# Side-chain swaps in a minibinder against ribonuclease VapC

The target was the bacterial ribonuclease VapC.

Target sequence: MFVDASALVAMLTNEDDAADLAQRLSQTSKRLTTPIAIFETAAAVARVLDLPFDEAREAVETFLQLLNVQVLALPPRASTLALEAFERYGKGRGHPAQLNMGACFSYACARYYRMPLLYKCDDLRQTDIERG

Starting binder: SRIRRRRRAISAARSGLNRLKDWPNLTPEEIEELLAEAKDVAERLKELLEEEEEEDDDEEDEEERREVRRLVRYFPRLLSVIIVFLSSYRAQQQ

A model of the two together, with the target as the first chain:
Amino acid sequence: MFVDASALVAMLTNEDDAADLAQRLSQTSKRLTTPIAIFETAAAVARVLDLPFDEAREAVETFLQLLNVQVLALPPRASTLALEAFERYGKGRGHPAQLNMGACFSYACARYYRMPLLYKCDDLRQTDIERG
Amino acid sequence: SRIRRRRRAISAARSGLNRLKDWPNLTPEEIEELLAEAKDVAERLKELLEEEEEEDDDEEDEEERREVRRLVRYFPRLLSVIIVFLSSYRAQQQ
């Protein structure tokens, strides 16, 4: 299962569906994310929880360790797939999904590894990605 | 002394989470014990969050009080999510 920043933020900031996301994530033995998702999550957590950036980064790192989520290097083909996702679903491209860069890379990596994507955002819901 | 009690509870939460990082190498009994401890610490932090802050602690400043308040609010929520994750994982291993 590939994990988008929106799901990590939801769990770390205890949004309404944090428990459901954690339960769904526990049901798989292979949990993956990207360095881009880490950056996006730390920035959002720092803002939402009013934490210094160093503390937000540590919180994300600790959380990934506790959930046994592997961080993968971006494969070179991820750039092609992310650009295709942006062309189809990107912000300002006329599609209601309005994906930002981070969402495009989450989409691309889930497609590349042929895995469902765990997320909590209306943007990714409006794409054809298999939801985890 | 309220800030000191809160700091001790925060330290207990950090210690519990650090020990739980090794959960793939722990026995089911060890995980159960750590989860029970995590639940107790989370309840303690929730109790401390409901208490009013006092301004009679000479060693605290405004920034320190804000940091401690954020952490007392944050850690029980993190512990709750980790407890759900590990409890759900263990239920599937039966």
């Amino acid at each position: 299962m590939f994990v988008d920043a929106s799901a990590l933020v939801a769990m770390l900031t205890n949004e309404d569906d944090a428990a459901d996301l954690a339960q769904r994530l526990s049901q798989t033995s292979k949990r993956l994310t990207t360095p881009i998702a880490i950056f996006e999550t730390a920035a959002a957590v720092a803002r939402v929880l009013d934490l210094p950036f160093d503390e937000a980064r540590e919180a994300v790192e600790t959380f990934l360790q506790l959930l046994n989520v592997q961080v993968l290097a971006l494969p070179p083909r991820a750039s092609t797939l992310a650009l295709e996702a942006f062309e189809r679903y990107g912000k300002g491209r006329g599609h209601p999904a309005q994906l930002n860069m981070g969402a495009c890379f989450s989409y691309a990596c889930a497609r590349y590894y042929r895995m469902p994507l765990l997320y909590k955002c209306d943007d990714l819901r409006q794409t054809d990605i298999e939801r985890g | 002394s309220r800030i000191r009690r809160r700091r001790r509870a925060i330290s207990a939460a950090r210690s519990g989470l650090n020990r739980l990082k090794d959960w793939p190498n722990l026995t089911p009994e060890e995980i159960e014990e750590l989860l029970a401890e995590a639940k107790d610490v989370a309840e303690r932090l929730k109790e401390l969050l409901e208490e009013e802050e006092e301004e009679d602690d000479d060693e605290e400043d405004e920034e320190e009080r804000r940091e401690v308040r954020r952490l007392v609010r944050y850690f029980p929520r993190l512990l709750s999510v980790i407890i759900v994750f590990l409890s759900s994982y263990r239920a599937q291993q039966q």

All structures and outcomes here were computed, not measured: each effect on binding is a computational prediction from a model's assessment of the interface.

## R66→Q

The model suggested that R66→Q left affinity about where it was. Neither arginine nor glutamine held a steady target contact from this spot on the binder's third helix, so removing the charge probably cost little. The starting design remained the parent, the best design so far.

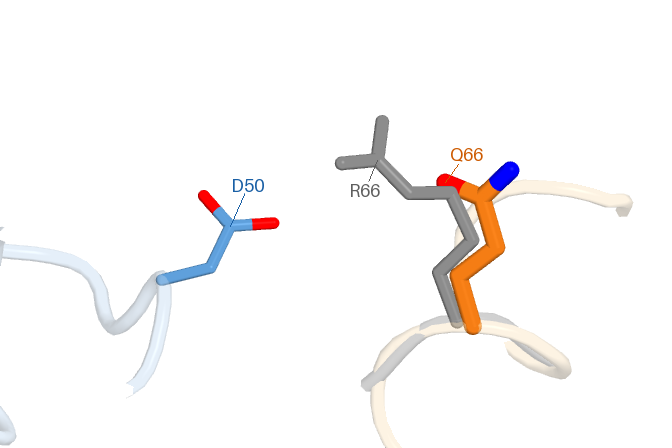
R66→Q near the target's D50, with the old side chain in gray, the new one in orange and target residues in blue. The close-ups each come from a single predicted structure, whose polar contacts are dashed; the discussion ignores those that don't recur across predictions.

## E67→D/F85→I

E67→D/F85→I appeared to impair predicted binding severely and was discarded. In the parent's third helix, E67 sat near the target's like-charged E55, while F85 packed against the target's L25, S26, R31 and L67. The candidate could not be placed reliably, so its contacts were unknown. Shorter, branched isoleucine may have failed to replace the broad ring.

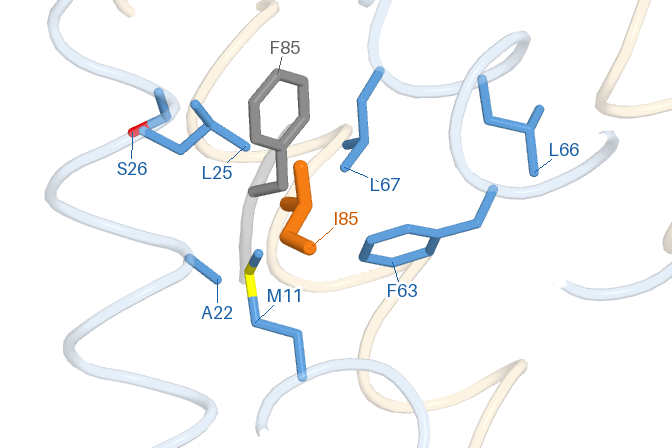
F85→I among target residues including L25, S26 and L67.

## E67→D

Predicted binding, given E67→D alone, stayed roughly level. The shorter aspartate withdrew from the target's E55, and the binder's Y74 picked up the target's L51 and A59, without enough benefit to replace the parent. This pointed to F85→I as the likely cause of the previous loss.

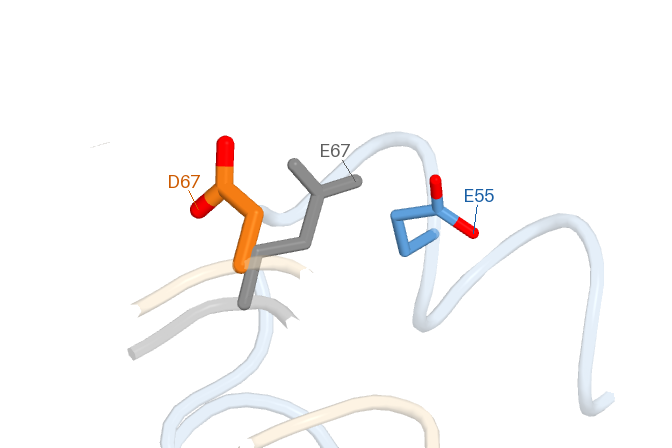
E67→D beside the target's E55.

## L20→F/W23→V

For L20→F/W23→V, the model computed far weaker binding, and the pair was dropped. On the binder's first helix, L20 had only grazed the target's L66, while W23 hydrogen-bonded to that residue's backbone. No trustworthy arrangement emerged for the candidate. Valine cannot supply tryptophan's side-chain hydrogen bond, and phenylalanine may have caused crowding, but neither swap was tried alone.

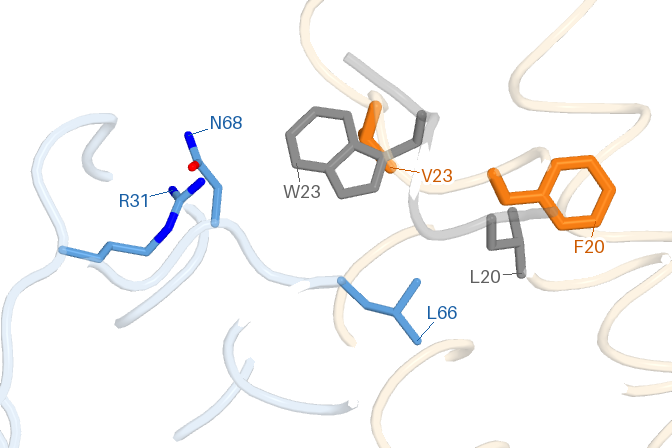
L20→F/W23→V with the target's R31, L66 and N68.

## V84→M

In terms of predicted binding, V84→M was neither a clear gain nor a loss. The binder's V84, in the third helix, had rested on A19 and A22 of a target helix. Methionine kept only A19, while the binder's Y74 gained the target's A59. Extra length seemed to offer little against these small alanines, so valine stayed.

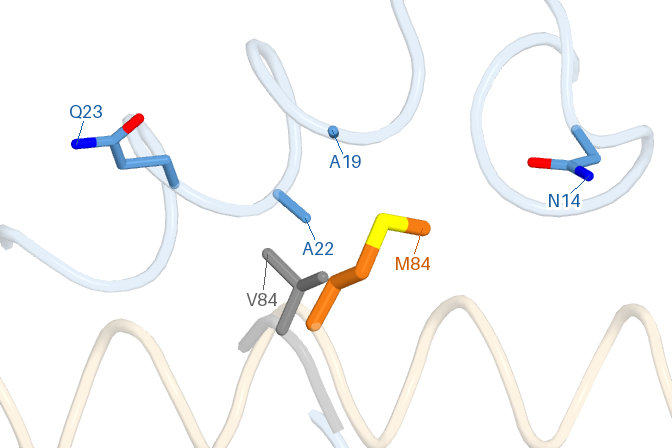
V84→M near the target's A19, A22 and Q23.

## L71→R/R77→N

The model suggested that L71→R/R77→N raised affinity, and this candidate became the parent. Both positions lay on the binder's third helix. L71 had made no lasting contact, whereas arginine formed a salt bridge with the target's E58. R77 had leaned on the target's N14; the compact asparagine instead packed against L12 and hydrogen-bonded to its backbone.

The binder's Y74 also moved from the target's L49 to L51 and A59. Both new polar interactions were plausible contributors, but this candidate could not separate them.

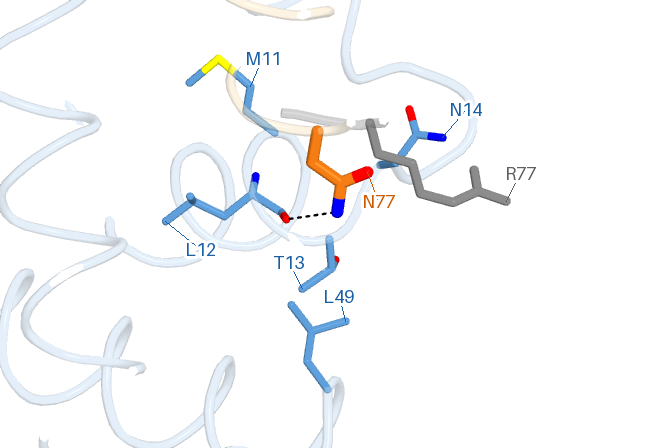
R77→N beside the target's L12, T13 and N14.

## F85→Y

F85→Y appeared to impair predicted binding and was not kept. Tyrosine preserved the ring's packing and added hydrogen bonds to the target's R31 and L67 backbone. Elsewhere, the binder's N77 lost its packing on the target's L12, V81 lost L67, and Q92 lost a hydrogen bond to S26. Accommodating the hydroxyl may have shifted the helix at a net cost.

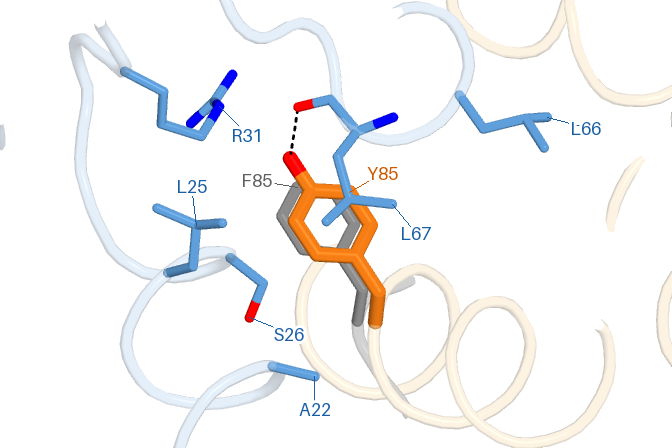
F85→Y with the target's L25, S26, R31 and L67.

## R71→L/Q92→Y

Predicted binding dropped with R71→L/Q92→Y, so the parent stood. Restoring leucine removed the salt bridge to the target's E58. Near the binder's C-terminus, tyrosine retained Q92's packing on the target's Q27 but not its hydrogen bond to S26. The binder's N77 also let go of the target's L12, and a new salt bridge from the binder's R70 to D50 evidently did not compensate. Either swap could have been responsible.

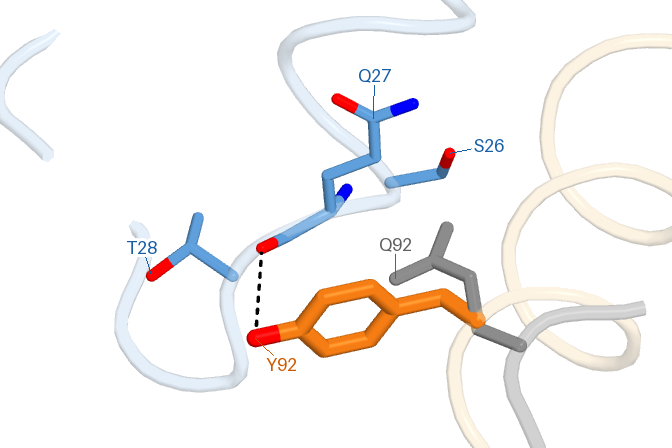
Q92→Y near the target's S26, Q27 and T28.

## R73→T

The model computed essentially unaltered binding for R73→T. In the parent, this third-helix arginine only brushed L49 and D50 of the target. Threonine settled against L49, perhaps trading one modest contact for another, and was not carried forward.

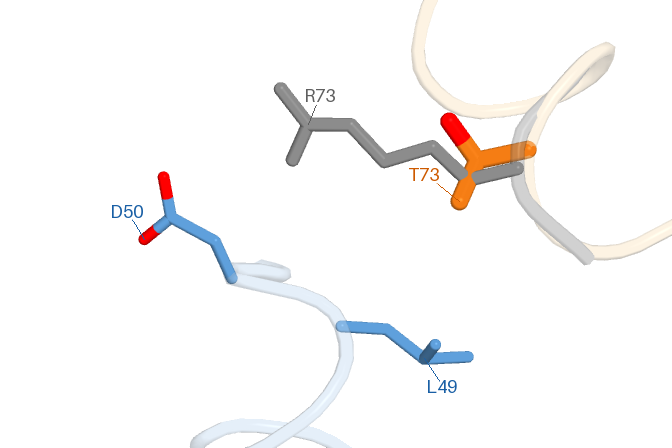
R73→T beside the target's L49 and D50.

## N77→F

N77→F was predicted to bind about as well as the parent, which kept asparagine. Phenylalanine gave up the packing and backbone hydrogen bond at the target's L12 and lay against T13 and N14 instead. That hydrogen bond therefore looked replaceable by the packing of a larger side chain.

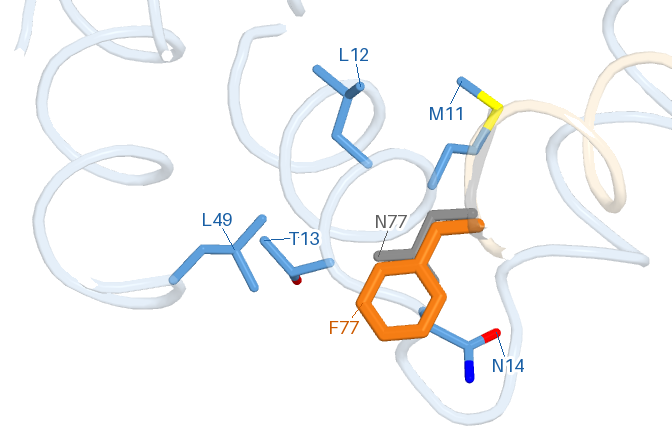
N77→F with the target's L12, T13 and N14.

## K21→A/Y89→I

The model suggested that K21→A/Y89→I left affinity much as before. The binder's first-helix K21 had stretched across the target's T62, Q65 and L66, hydrogen-bonding to Q65; alanine merely touched Q65. On the third helix, isoleucine packed on the target's S26, which Y89 had scarcely reached, while the binder's S88 lost Q23. The effects may have been small or offsetting, and neither swap was kept.

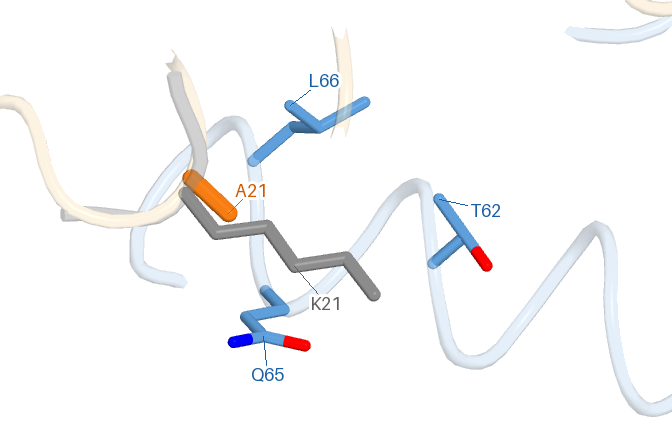
K21→A facing the target's T62, Q65 and L66.

## Y74→F

Y74→F appeared to have little effect on predicted binding. Without its hydroxyl, this third-helix ring kept the target's A59 and exchanged L51 for L12 and L49. Either aromatic residue seemed to suit this nonpolar patch, and the parent retained tyrosine.

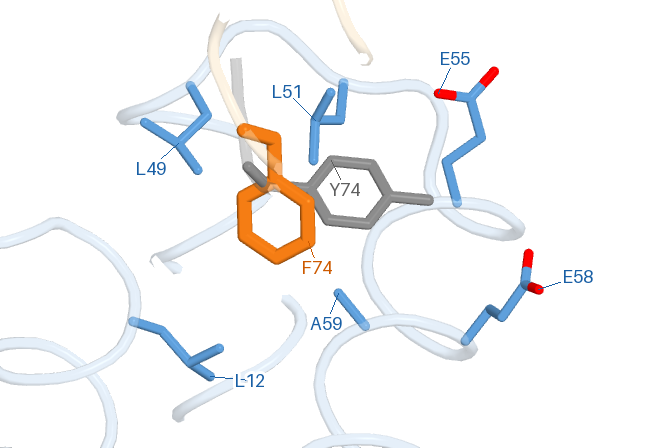
Y74→F among the target's L12, L49, L51 and A59.

## R70→S

Predicted binding rose with R70→S, making it the new parent. The third-helix arginine had packed on the target's L51, P52 and E55 and formed a salt bridge with E55. Serine kept only the E55 packing, but the binder's R71 now bridged to E55, R66 reached P52 and L17 reached T62. Although some packing was lost elsewhere, removing a bulky side chain may have let its neighbors settle better.

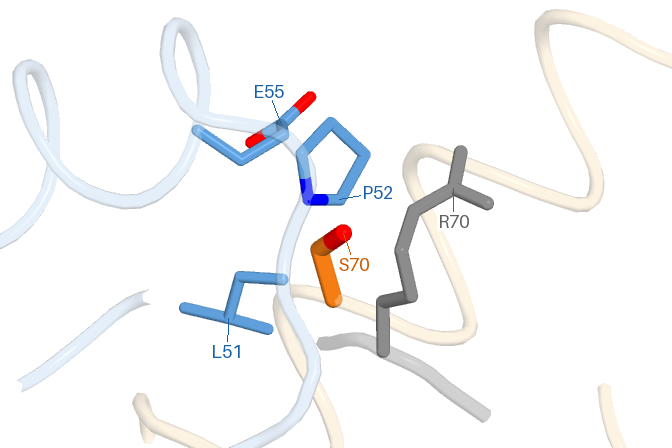
R70→S beside the target's L51, P52 and E55.

## E32→R

The model computed tighter binding for E32→R, which was carried forward. Neither residue at this second-helix position held a steady target contact. Elsewhere, the binder's Y74 gained packing on the target's L51 and E55 and a hydrogen bond to E55, while R71 lost its bridge to E58 and the recent L17 and R66 contacts disappeared. The charge reversal may have acted indirectly, but the contacts did not explain the gain.

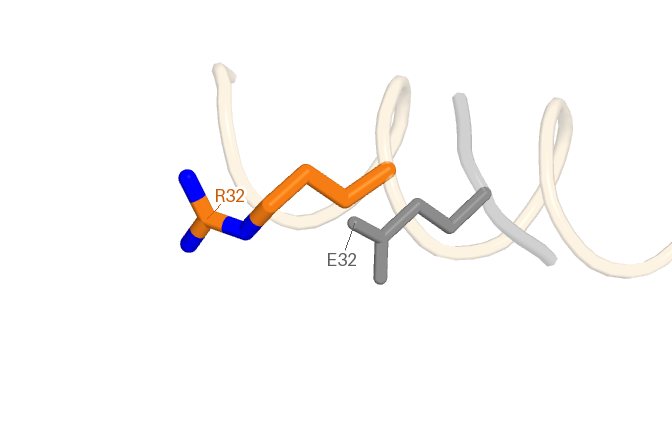
E32→R, with no target residue close enough to be drawn.

## P24→R

In predicted binding, P24→R came out about even with the parent and was set aside. Proline, on the binder's first helix, had no steady partner. Arginine packed against and hydrogen-bonded to N68 in a target loop, perhaps a contact too exposed to water to add much.

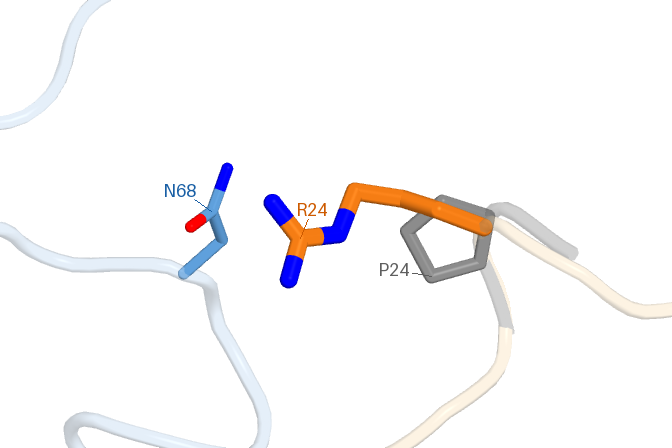
P24→R next to the target's N68.

## K21→R

The model suggested that K21→R left affinity nearly unchanged, so lysine stayed. Both long, positive side chains hydrogen-bonded to the target's Q65 and packed on Q65 and L66, apparently doing the same job.

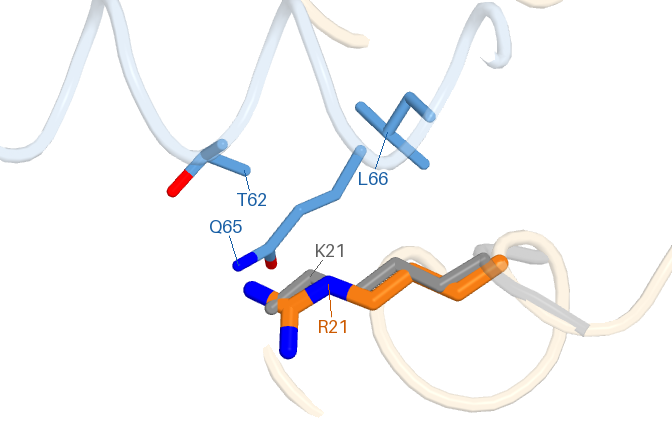
K21→R with the target's T62, Q65 and L66.

## The final design and what VapC wants

The best design carried E32→R/R70→S/L71→R/R77→N. It had a confidently modeled interface and was predicted to bind far better than the start.

Final binder: SRIRRRRRAISAARSGLNRLKDWPNLTPEEIRELLAEAKDVAERLKELLEEEEEEDDDEEDEEERREVRSRVRYFPNLLSVIIVFLSSYRAQQQ

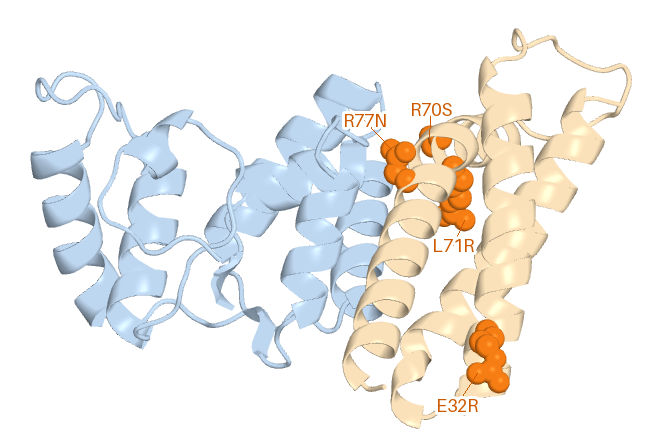
The final complex, with the target in pale blue, the binder in pale orange and side chains differing from the start as orange spheres.

The predictions favored a nonpolar face on the binder's third helix. L78, V81 and I82, never varied, covered the target's M11, L12, F63, L66 and L67. Position 85 did best with phenylalanine against the target's L25, S26, R31 and L67, while valine sufficed at 84 and either ring tried worked at 74. From the first helix, L17, K21 and W23 converged on the target's L66, with lysine or arginine serving equally at 21.

Around that core, the favored binder had a small serine at 70, arginine at 71 beside the target's acidic E55 and E58, and asparagine or phenylalanine at 77. Arginine at 32 helped for unclear reasons.

The predictions argued against tyrosine and probably isoleucine at binder position 85, and against the pairs L20→F/W23→V and R71→L/Q92→Y. Added hydrogen bonds alone were a poor guide: what mattered seemed to be how the whole interface settled around a swap.